Mutating a minibinder against an N-acetyltransferase domain-containing protein

The binder covered a mostly helical patch on its target, an N-acetyltransferase domain-containing protein, where aromatic and aliphatic side chains lay among charged ones. All structures and binding changes described here were computed, and none was measured.

Target sequence: MTLRLAEVTAADFDAAIDLKVHPAQEHLVAPVVKSLAEAFVYPGIAWPRLIFDGDRLVGFLMAFLDIDFAGDGTGTDIRSGLWRLNIAAGEQGRGYGRFAVEAVAAEIRRRGGNRLTATWHSGEDGPERFYLRLGFRLTGEMSGDQVVGELALD

Starting binder, 82 residues: QPPRRISAESIEFLYRIFRKADIREAMEIVRVVYERAKRNGDDREILKELAIQMVAELMKTTKDPDDQEKLAKLQAKVLALQ

A model of the two together, with the target as the first chain:
């Protein structure tokens, strides 16, 4: 297993757009094509990456970097974290989600950050157990209709 | 939260994903551009013009009646953007 991130380039474009999560999970995460359009309109904030196991494309992630999380313009609550995580159908349960979180954490640390924020839909069918097992703690905050979790880095 | 400006250099990449997308995905691209245009004063004109051009291109090439109806609704929203 040789896990790595790659930037989305012309060589990987068709494969990236064709990456589909399991149909039962489609309501939990935006399709990759939408995330790439978001990266276009939020340059410098959106950090999109493909997830490879050797030469096999197994997933996609998009981080958000240094956003004003409160949305109030004060600059007092700046956060980075995980915005999108799409694991290809049939590739769940193989450690790729953990790798994605760890890779985003490493990038945040490289930039001098000490926490990783994620948001998710609460509920039995959602990803809460995955995040809690990785060491996220619920903050008690809401971002839209999603709960906010945080992973301390260091 | 100061908005980050859209890079003009990435417009070609946007058109590459738009050209490769199926109709439903292409409509999602238009929606993302449209929603950003609503919130962004600095890039509003560029984003509005892109959304107008993209929806018009889809209208010319789309044959499915259900997709045509969704496109017409999306076009109306894009054209109404001030």
């Amino acid at each position: 297993m040789t896990l790595r991130l790659a930037e989305v380039t012309a060589a990987d474009f068709d494969a990236a757009i064709d990456l589909k999560v399991h149909p039962a999970q489609e309501h939990l995460v935006a399709p990759v094509v939408k995330s790439l359009a978001e990266a276009f309109v939020y340059p410098g904030i959106a950090w999109p990456r493909l997830i490879f196991d050797g030469d096999r494309l197994v997933g996609f992630l998009m981080a958000f970097l240094d956003i004003d999380f409160a949305g109030d313009g004060t600059g007092t609550d700046i956060r980075s974290g995980l915005w999108r995580l799409n694991i290809a159908a049939g590739e769940q349960g193989r450690g790729y989600g953990r790798f994605a979180v760890e890779a985003v954490a490493a990038e945040i640390r490289r930039r001098g950050g000490n926490r990783l924020t994620a948001t998710w839909h609460s509920g039995e069918d959602g990803p809460e157990r995955f995040y809690l097992r990785l060491g996220f703690r619920l903050t008690g905050e809401m971002s839209g209709d999603q709960v906010v979790g945080e992973l301390a880095l260091d | 939260q100061p908005p980050r400006r859209i890079s003009a250099e990435s417009i070609e990449f946007l058109y590459r994903i738009f050209r490769k997308a199926d109709i439903r995905e292409a409509m999602e691209i238009v929606r993302v551009v449209y929603e950003r245009a609503k919130r962004n004063g600095d890039d509003r004109e560029i984003l509005k013009e892109l959304a107008i051009q993209m929806v018009a291109e889809l209208m010319k090439t789309t044959k499915d009646p259900d997709d045509q109806e969704k496109l017409a609704k999306l076009q109306a929203k894009v054209l109404a953007l001030q």

The binder's first helix lay against target Phe13, Ile17, Leu36, Ala37 and Phe40, and its second ran along target Val33 to Tyr42. Each round began from the best design so far, the working design.

Round 1 introduced Q1S/I17L. Binder Gln1, in the opening loop, had no steady contact, while first-helix Ile17 touched target Phe13, Leu36 and Ala37. Predicted affinity improved greatly over the start, and both mutations were kept. Leu17 exchanged target Phe13 for Ile17, Val33 and Phe40, whereas Ser1 only grazed target Asp66. Leucine's shape probably suited this hydrophobic patch, although it was not tested alone.

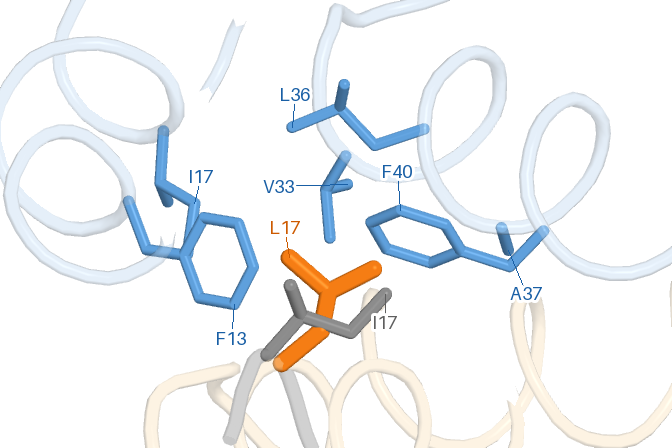
I17L, with the old side chain gray, the new one orange, and target Phe13, Ile17, Val33, Leu36, Ala37 and Phe40 blue. Dashes in these pictures mark polar contacts in a single prediction; the text follows the consensus of the predictions, so the two can differ.

Round 2 tried S10I/L14Q in the first helix. Ser10 rested on target Phe40, and Leu14 on Ala37, Phe40 and Val41. The pair was predicted to weaken binding sharply and was dropped. No reliable binding pose emerged, possibly because polar glutamine was a poor partner for three nonpolar residues.

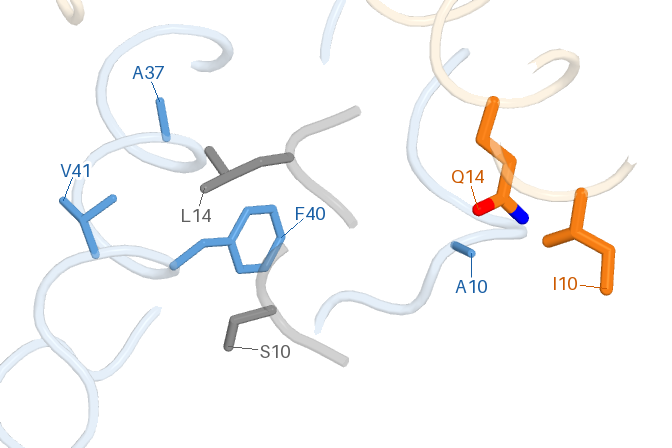
S10I/L14Q laid onto the earlier pose, near target Ala10, Ala37, Phe40 and Val41.

Round 3 made F13K/E25Q. Binder Phe13 touched target Ala10, Phe13 and Phe40; second-helix Glu25 touched target Val33 and formed a salt bridge with target Lys20. The modelled interface was better than the working design's, and both were carried forward. Lys13 retained only Phe40, and Gln25 only Val33. Binder Leu17 left Phe40 and, with binder Lys20, reached target Phe13. That repacking may have helped, but the contacts did not clearly explain the gain.

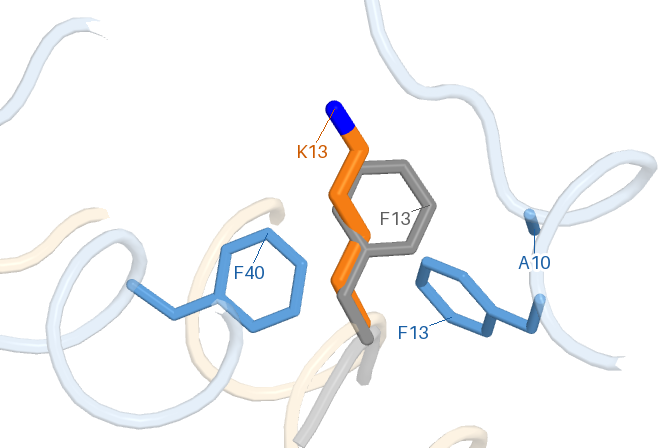
F13K beside target Ala10, Phe13 and Phe40.

Round 4 paired L14H/V32A. Leu14 covered target Ala37, Phe40 and Val41, while second-helix Val32 met Lys34, Ala37 and Glu38. Computed affinity fell steeply, and the pair was discarded. The binder could not be placed with confidence. A polar ring and a shortened side chain may have loosened the packing around target Ala37.

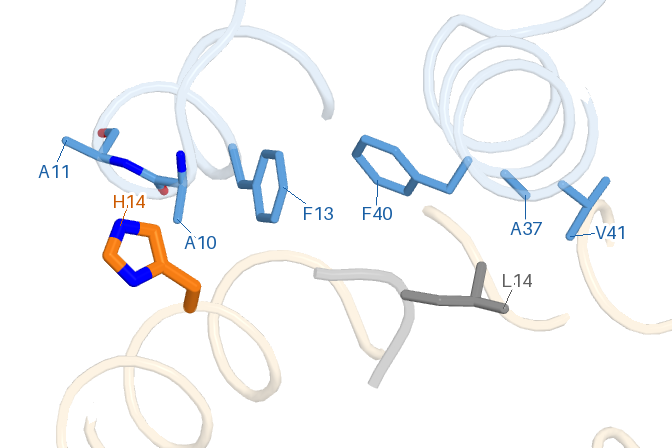
L14H laid onto the earlier pose, with target residues including Ala37, Phe40 and Val41.

Round 5 tested K13I/L17Y. Lys13 lay on target Phe40, and Leu17 among target Phe13, Ile17, Val33, Leu36 and Ala37. Binding was predicted to be much weaker, so neither was kept. There was no dependable pose, but tyrosine may have been too bulky for leucine's site.

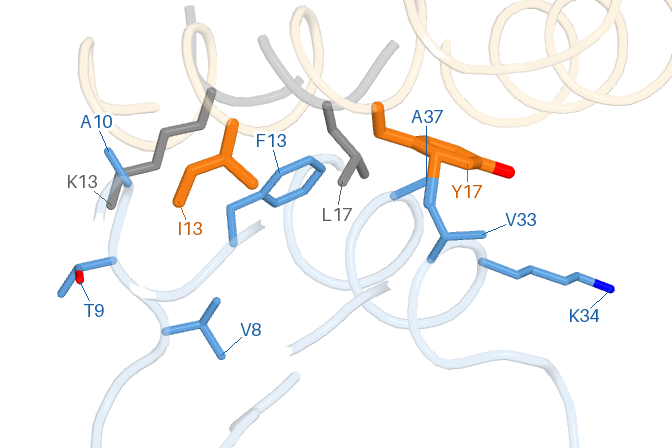
K13I/L17Y with target residues including Ala10, Phe13, Val33 and Ala37.

Round 6 combined R5W/E28Q/V32N. Loop residue Arg5 grazed target Pro43, second-helix Glu28 formed a salt bridge with target Lys34, and Val32 touched Lys34, Ala37 and Glu38. The computed interface was far worse, and the working design stood. The pose was uncertain; burying asparagine's amide in place of valine was one plausible cost.

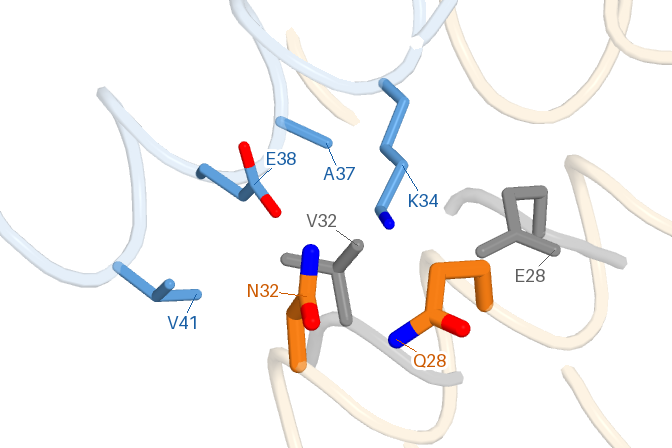
E28Q/V32N near target Lys34, Ala37, Glu38 and Val41.

Round 7 applied K13L/L14A/Q25E. Lys13 touched target Phe40, Leu14 spanned target Ala37, Phe40 and Val41, and Gln25 met target Val33. Expected affinity declined greatly, and the set was dropped. No convincing pose formed. Alanine may have left a gap over Phe40 and Val41, though the other mutations could have contributed.

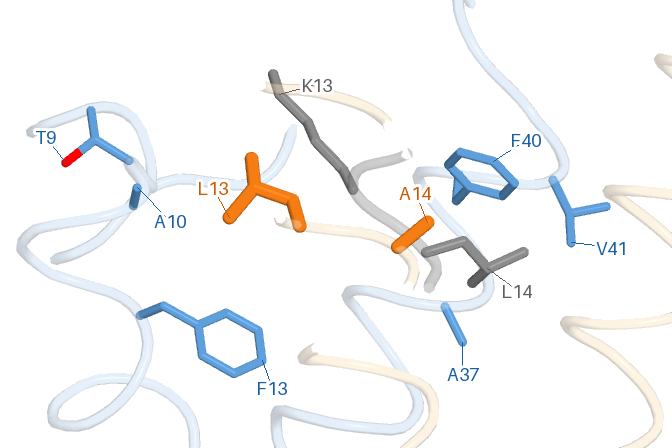
K13L/L14A with target residues including Phe13, Ala37, Phe40 and Val41.

Round 8 brought E28Q/R39H/L47I. Glu28 paired with target Lys34, while second-helix Arg39 and third-helix Leu47 brushed target Tyr42 and Val41, respectively. Binding was predicted to stay about the same, and none was adopted. Gln28 lost the salt bridge and grazed target Pro31 and Val33, His39 settled against Tyr42, and Ile47 had no steady contact. The bridge seemed dispensable, or else new packing offset its loss.

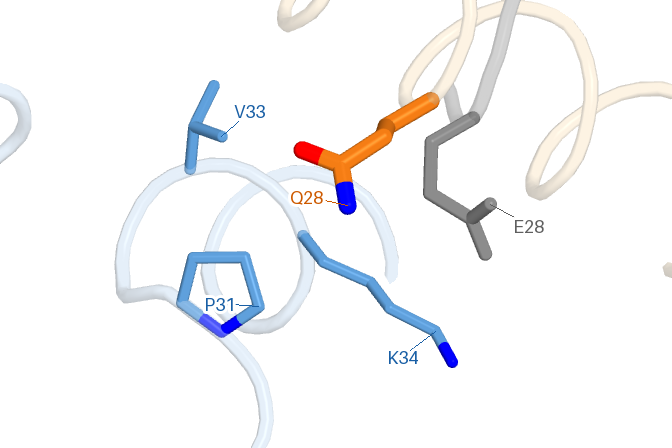
E28Q beside target Pro31, Val33 and Lys34.

Round 9 tried R4Y/V32R/R36K. Loop residue Arg4 touched target Gly44, and Val32 met target Lys34, Ala37 and Glu38. Second-helix Arg36 lay against target Val41 and Tyr42, hydrogen-bonding to the Val41 backbone. The modelled interface was much poorer, and the set was discarded. No reliable pose remained, perhaps because a long, charged arginine could not fit valine's space.

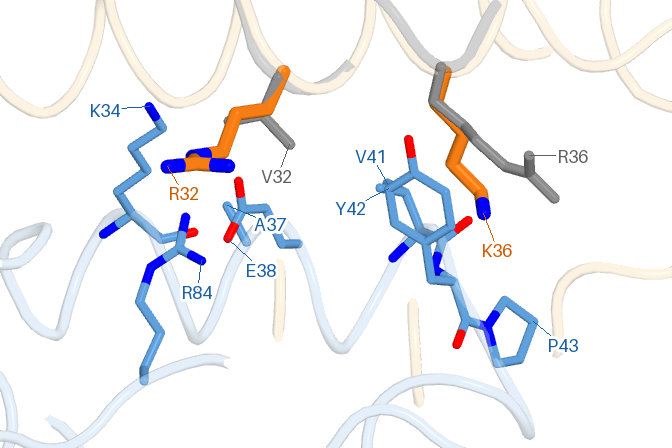
V32R/R36K laid onto the earlier pose, with target residues including Lys34, Ala37, Glu38, Val41 and Tyr42.

Round 10 made E28L/R36E, replacing the salt-bridge partner of target Lys34 and the hydrogen-bond donor to target Val41. Predicted affinity hardly moved, and the working design was retained. Leu28 skimmed target Pro31 and Val33. Glu36 still lay against Val41 and Tyr42 and now hydrogen-bonded to Tyr42, suggesting that positive charge was not essential there.

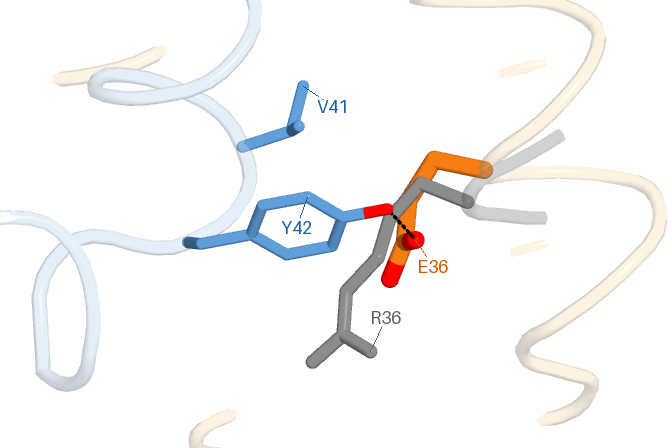
R36E beside target Val41 and Tyr42.

Round 11 tested I6D/L14M/R36I. Loop residue Ile6 touched target Val41, as did Leu14 and Arg36; Leu14 also covered target Ala37 and Phe40, and Arg36 target Tyr42. The set was predicted to weaken binding greatly and was dropped. Its placement was uncertain, and changing three neighbours of Val41 together may have undone the packing there.

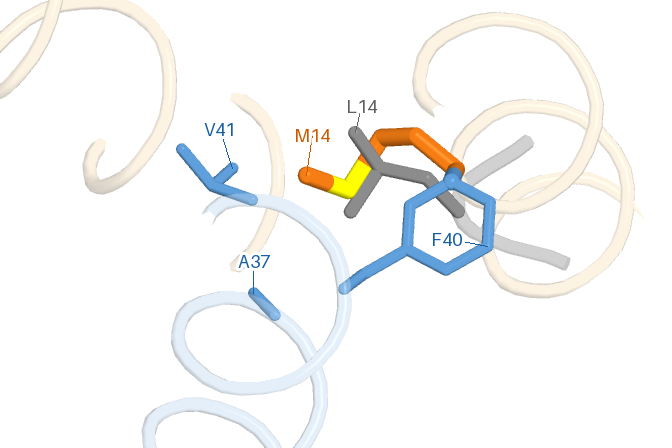
L14M near target Ala37, Phe40 and Val41.

Round 12 introduced R19S/K20H/E28Y. In the binder's first helix, Arg19 had no steady contact, while Lys20 touched target Phe13 and formed a salt bridge with Asp14. Glu28 paired with target Lys34. The computed interface improved, and all three joined the working design. Ser19 made no steady contact, and His20 kept both partners, now hydrogen-bonding to Asp14. Tyr28 spread over target Pro31, Val33 and Lys34, and Gln25 gained a hydrogen bond to the target Ile17 backbone. Broader packing and new hydrogen bonds may have outweighed the lost salt bridges.

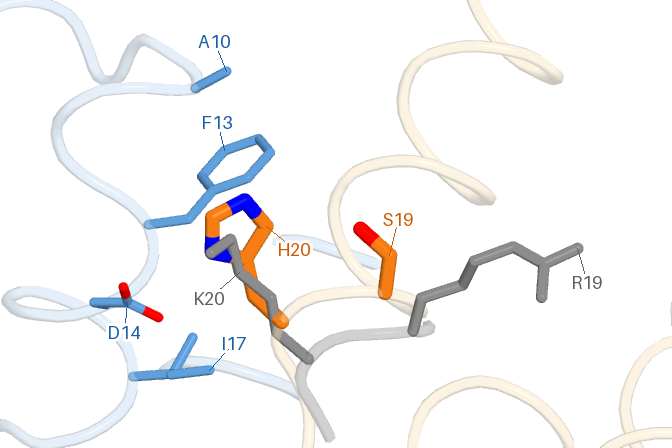
R19S/K20H near target Ala10, Phe13, Asp14 and Ile17.

Round 13 combined S10D/R16E/E45P. Ser10 hydrogen-bonded to the target Phe40 backbone, first-helix Arg16 grazed target Ala10 and Phe13, and third-helix Glu45 had no steady contact. Modelled affinity dropped sharply, and none was kept. Asp10 lost the hydrogen bond, Glu16 rested on Phe13, and Pro45 stayed off the target. Leu14 also lost target Val41, and Gln25 its backbone bond. Aspartate probably could not replace serine as a donor, and proline may have distorted its helix.

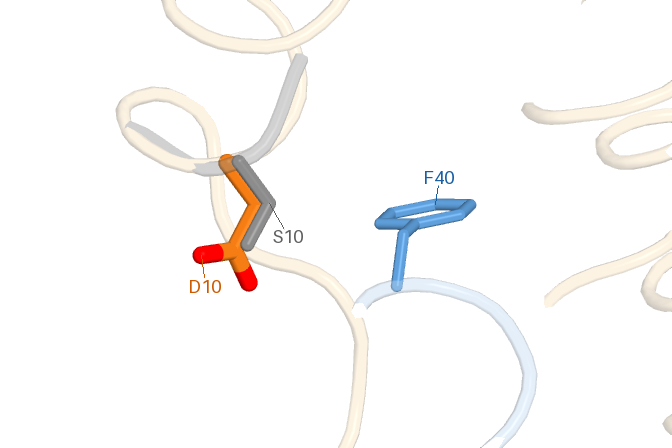
S10D beside target Phe40, with the old binder laid onto the new pose.

Round 14 made R4I/A21S, both in loops. Arg4 now had no steady contact, and Ala21 brushed target Ile17. Binding was predicted to be essentially unchanged, and the pair was set aside. Ile4 reached target Pro43 and Gly44, while Ser21 grazed target Ile17 and Val33. These peripheral contacts apparently added little.

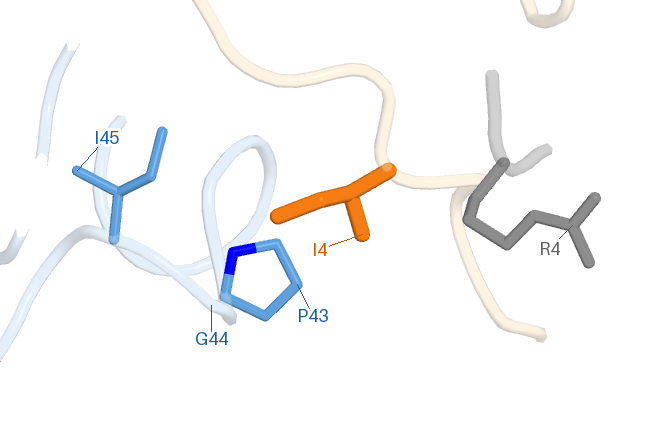
R4I near target Pro43, Gly44 and Ile45.

Round 15 reversed two charges with R5E/R31D, in the opening loop and second helix. Neither arginine steadily touched the target. The modelled interface roughly equalled that of the working design, which was retained. Neither new residue made steady contact either, which probably explained the tolerance.

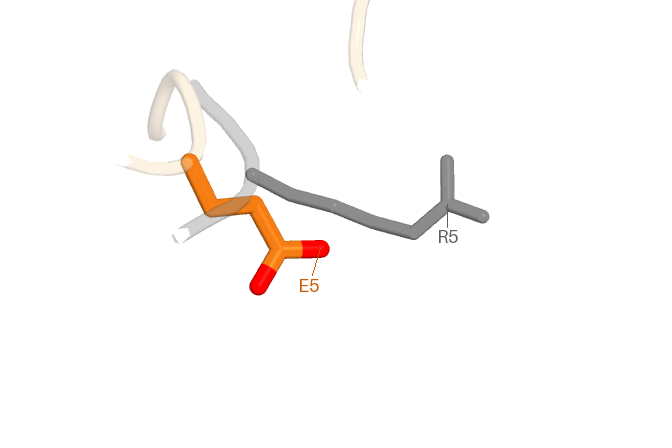
R5E, with no target residue close enough to draw.

Round 16 tried L17V/Q25L/R36Y. Leu17 touched target Phe13, Val33, Leu36, Ala37 and Phe40. Gln25 met target Ile17 and Val33, and Arg36 met target Val41 and Tyr42, each making a backbone hydrogen bond. Predicted affinity was far lower, and the set was discarded. No trustworthy pose emerged. Valine's shorter reach and leucine's inability to replace the glutamine hydrogen bond were possible causes, as was tyrosine's bulk.

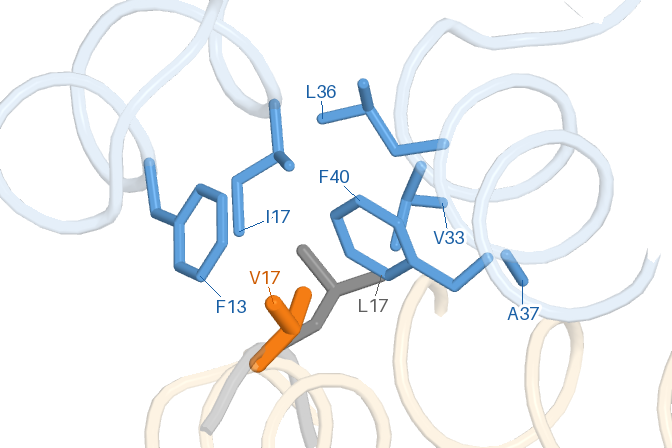
L17V laid onto the earlier pose, near target Phe13, Ile17, Val33, Leu36, Ala37 and Phe40.

The best design was that of round 12, carrying Q1S/F13K/I17L/R19S/K20H/E25Q/E28Y. It had a confidently modelled interface and was predicted to bind far better than the start.

Final sequence: SPPRRISAESIEKLYRLFSHADIRQAMYIVRVVYERAKRNGDDREILKELAIQMVAELMKTTKDPDDQEKLAKLQAKVLALQ

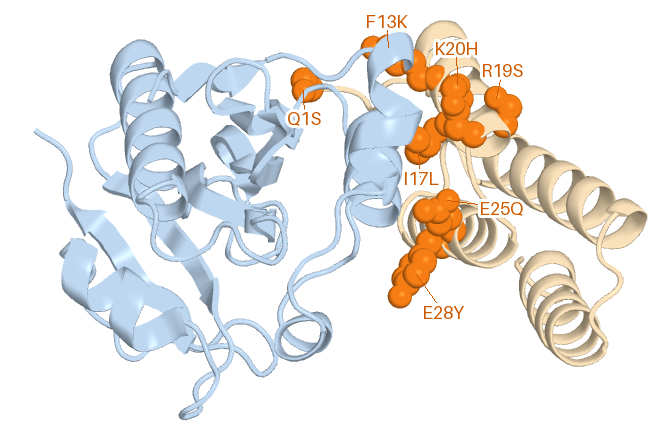
The final complex, with the target pale blue, the binder pale orange, and side chains that differ from the start as orange spheres.

Against this target, the predictions favored an aliphatic centre: binder Leu14 over target Ala37, Phe40 and Val41, Leu17 reaching from target Phe13 to Phe40, and Ile29 and Val32 around target Ala37. Every variant replacing Leu14, Leu17 or Val32 fared far worse, although each carried other mutations too.

Around that centre, they favored hydrogen-bonding side chains, with Ser10 and Gln25 engaging the target backbone at Phe40 and Ile17, and His20 engaging target Asp14. The preferred design also placed Lys13 against target Phe40 and an aromatic ring at position 28 over target Pro31, Val33 and Lys34. Position 36 accommodated arginine or glutamate against target Val41 and Tyr42. Preserving salt bridges and adding loop contacts appeared to matter less. The predictions argued against making the central side chains smaller, bulkier or more polar and, more tentatively, against aspartate at position 10 or proline in the third helix.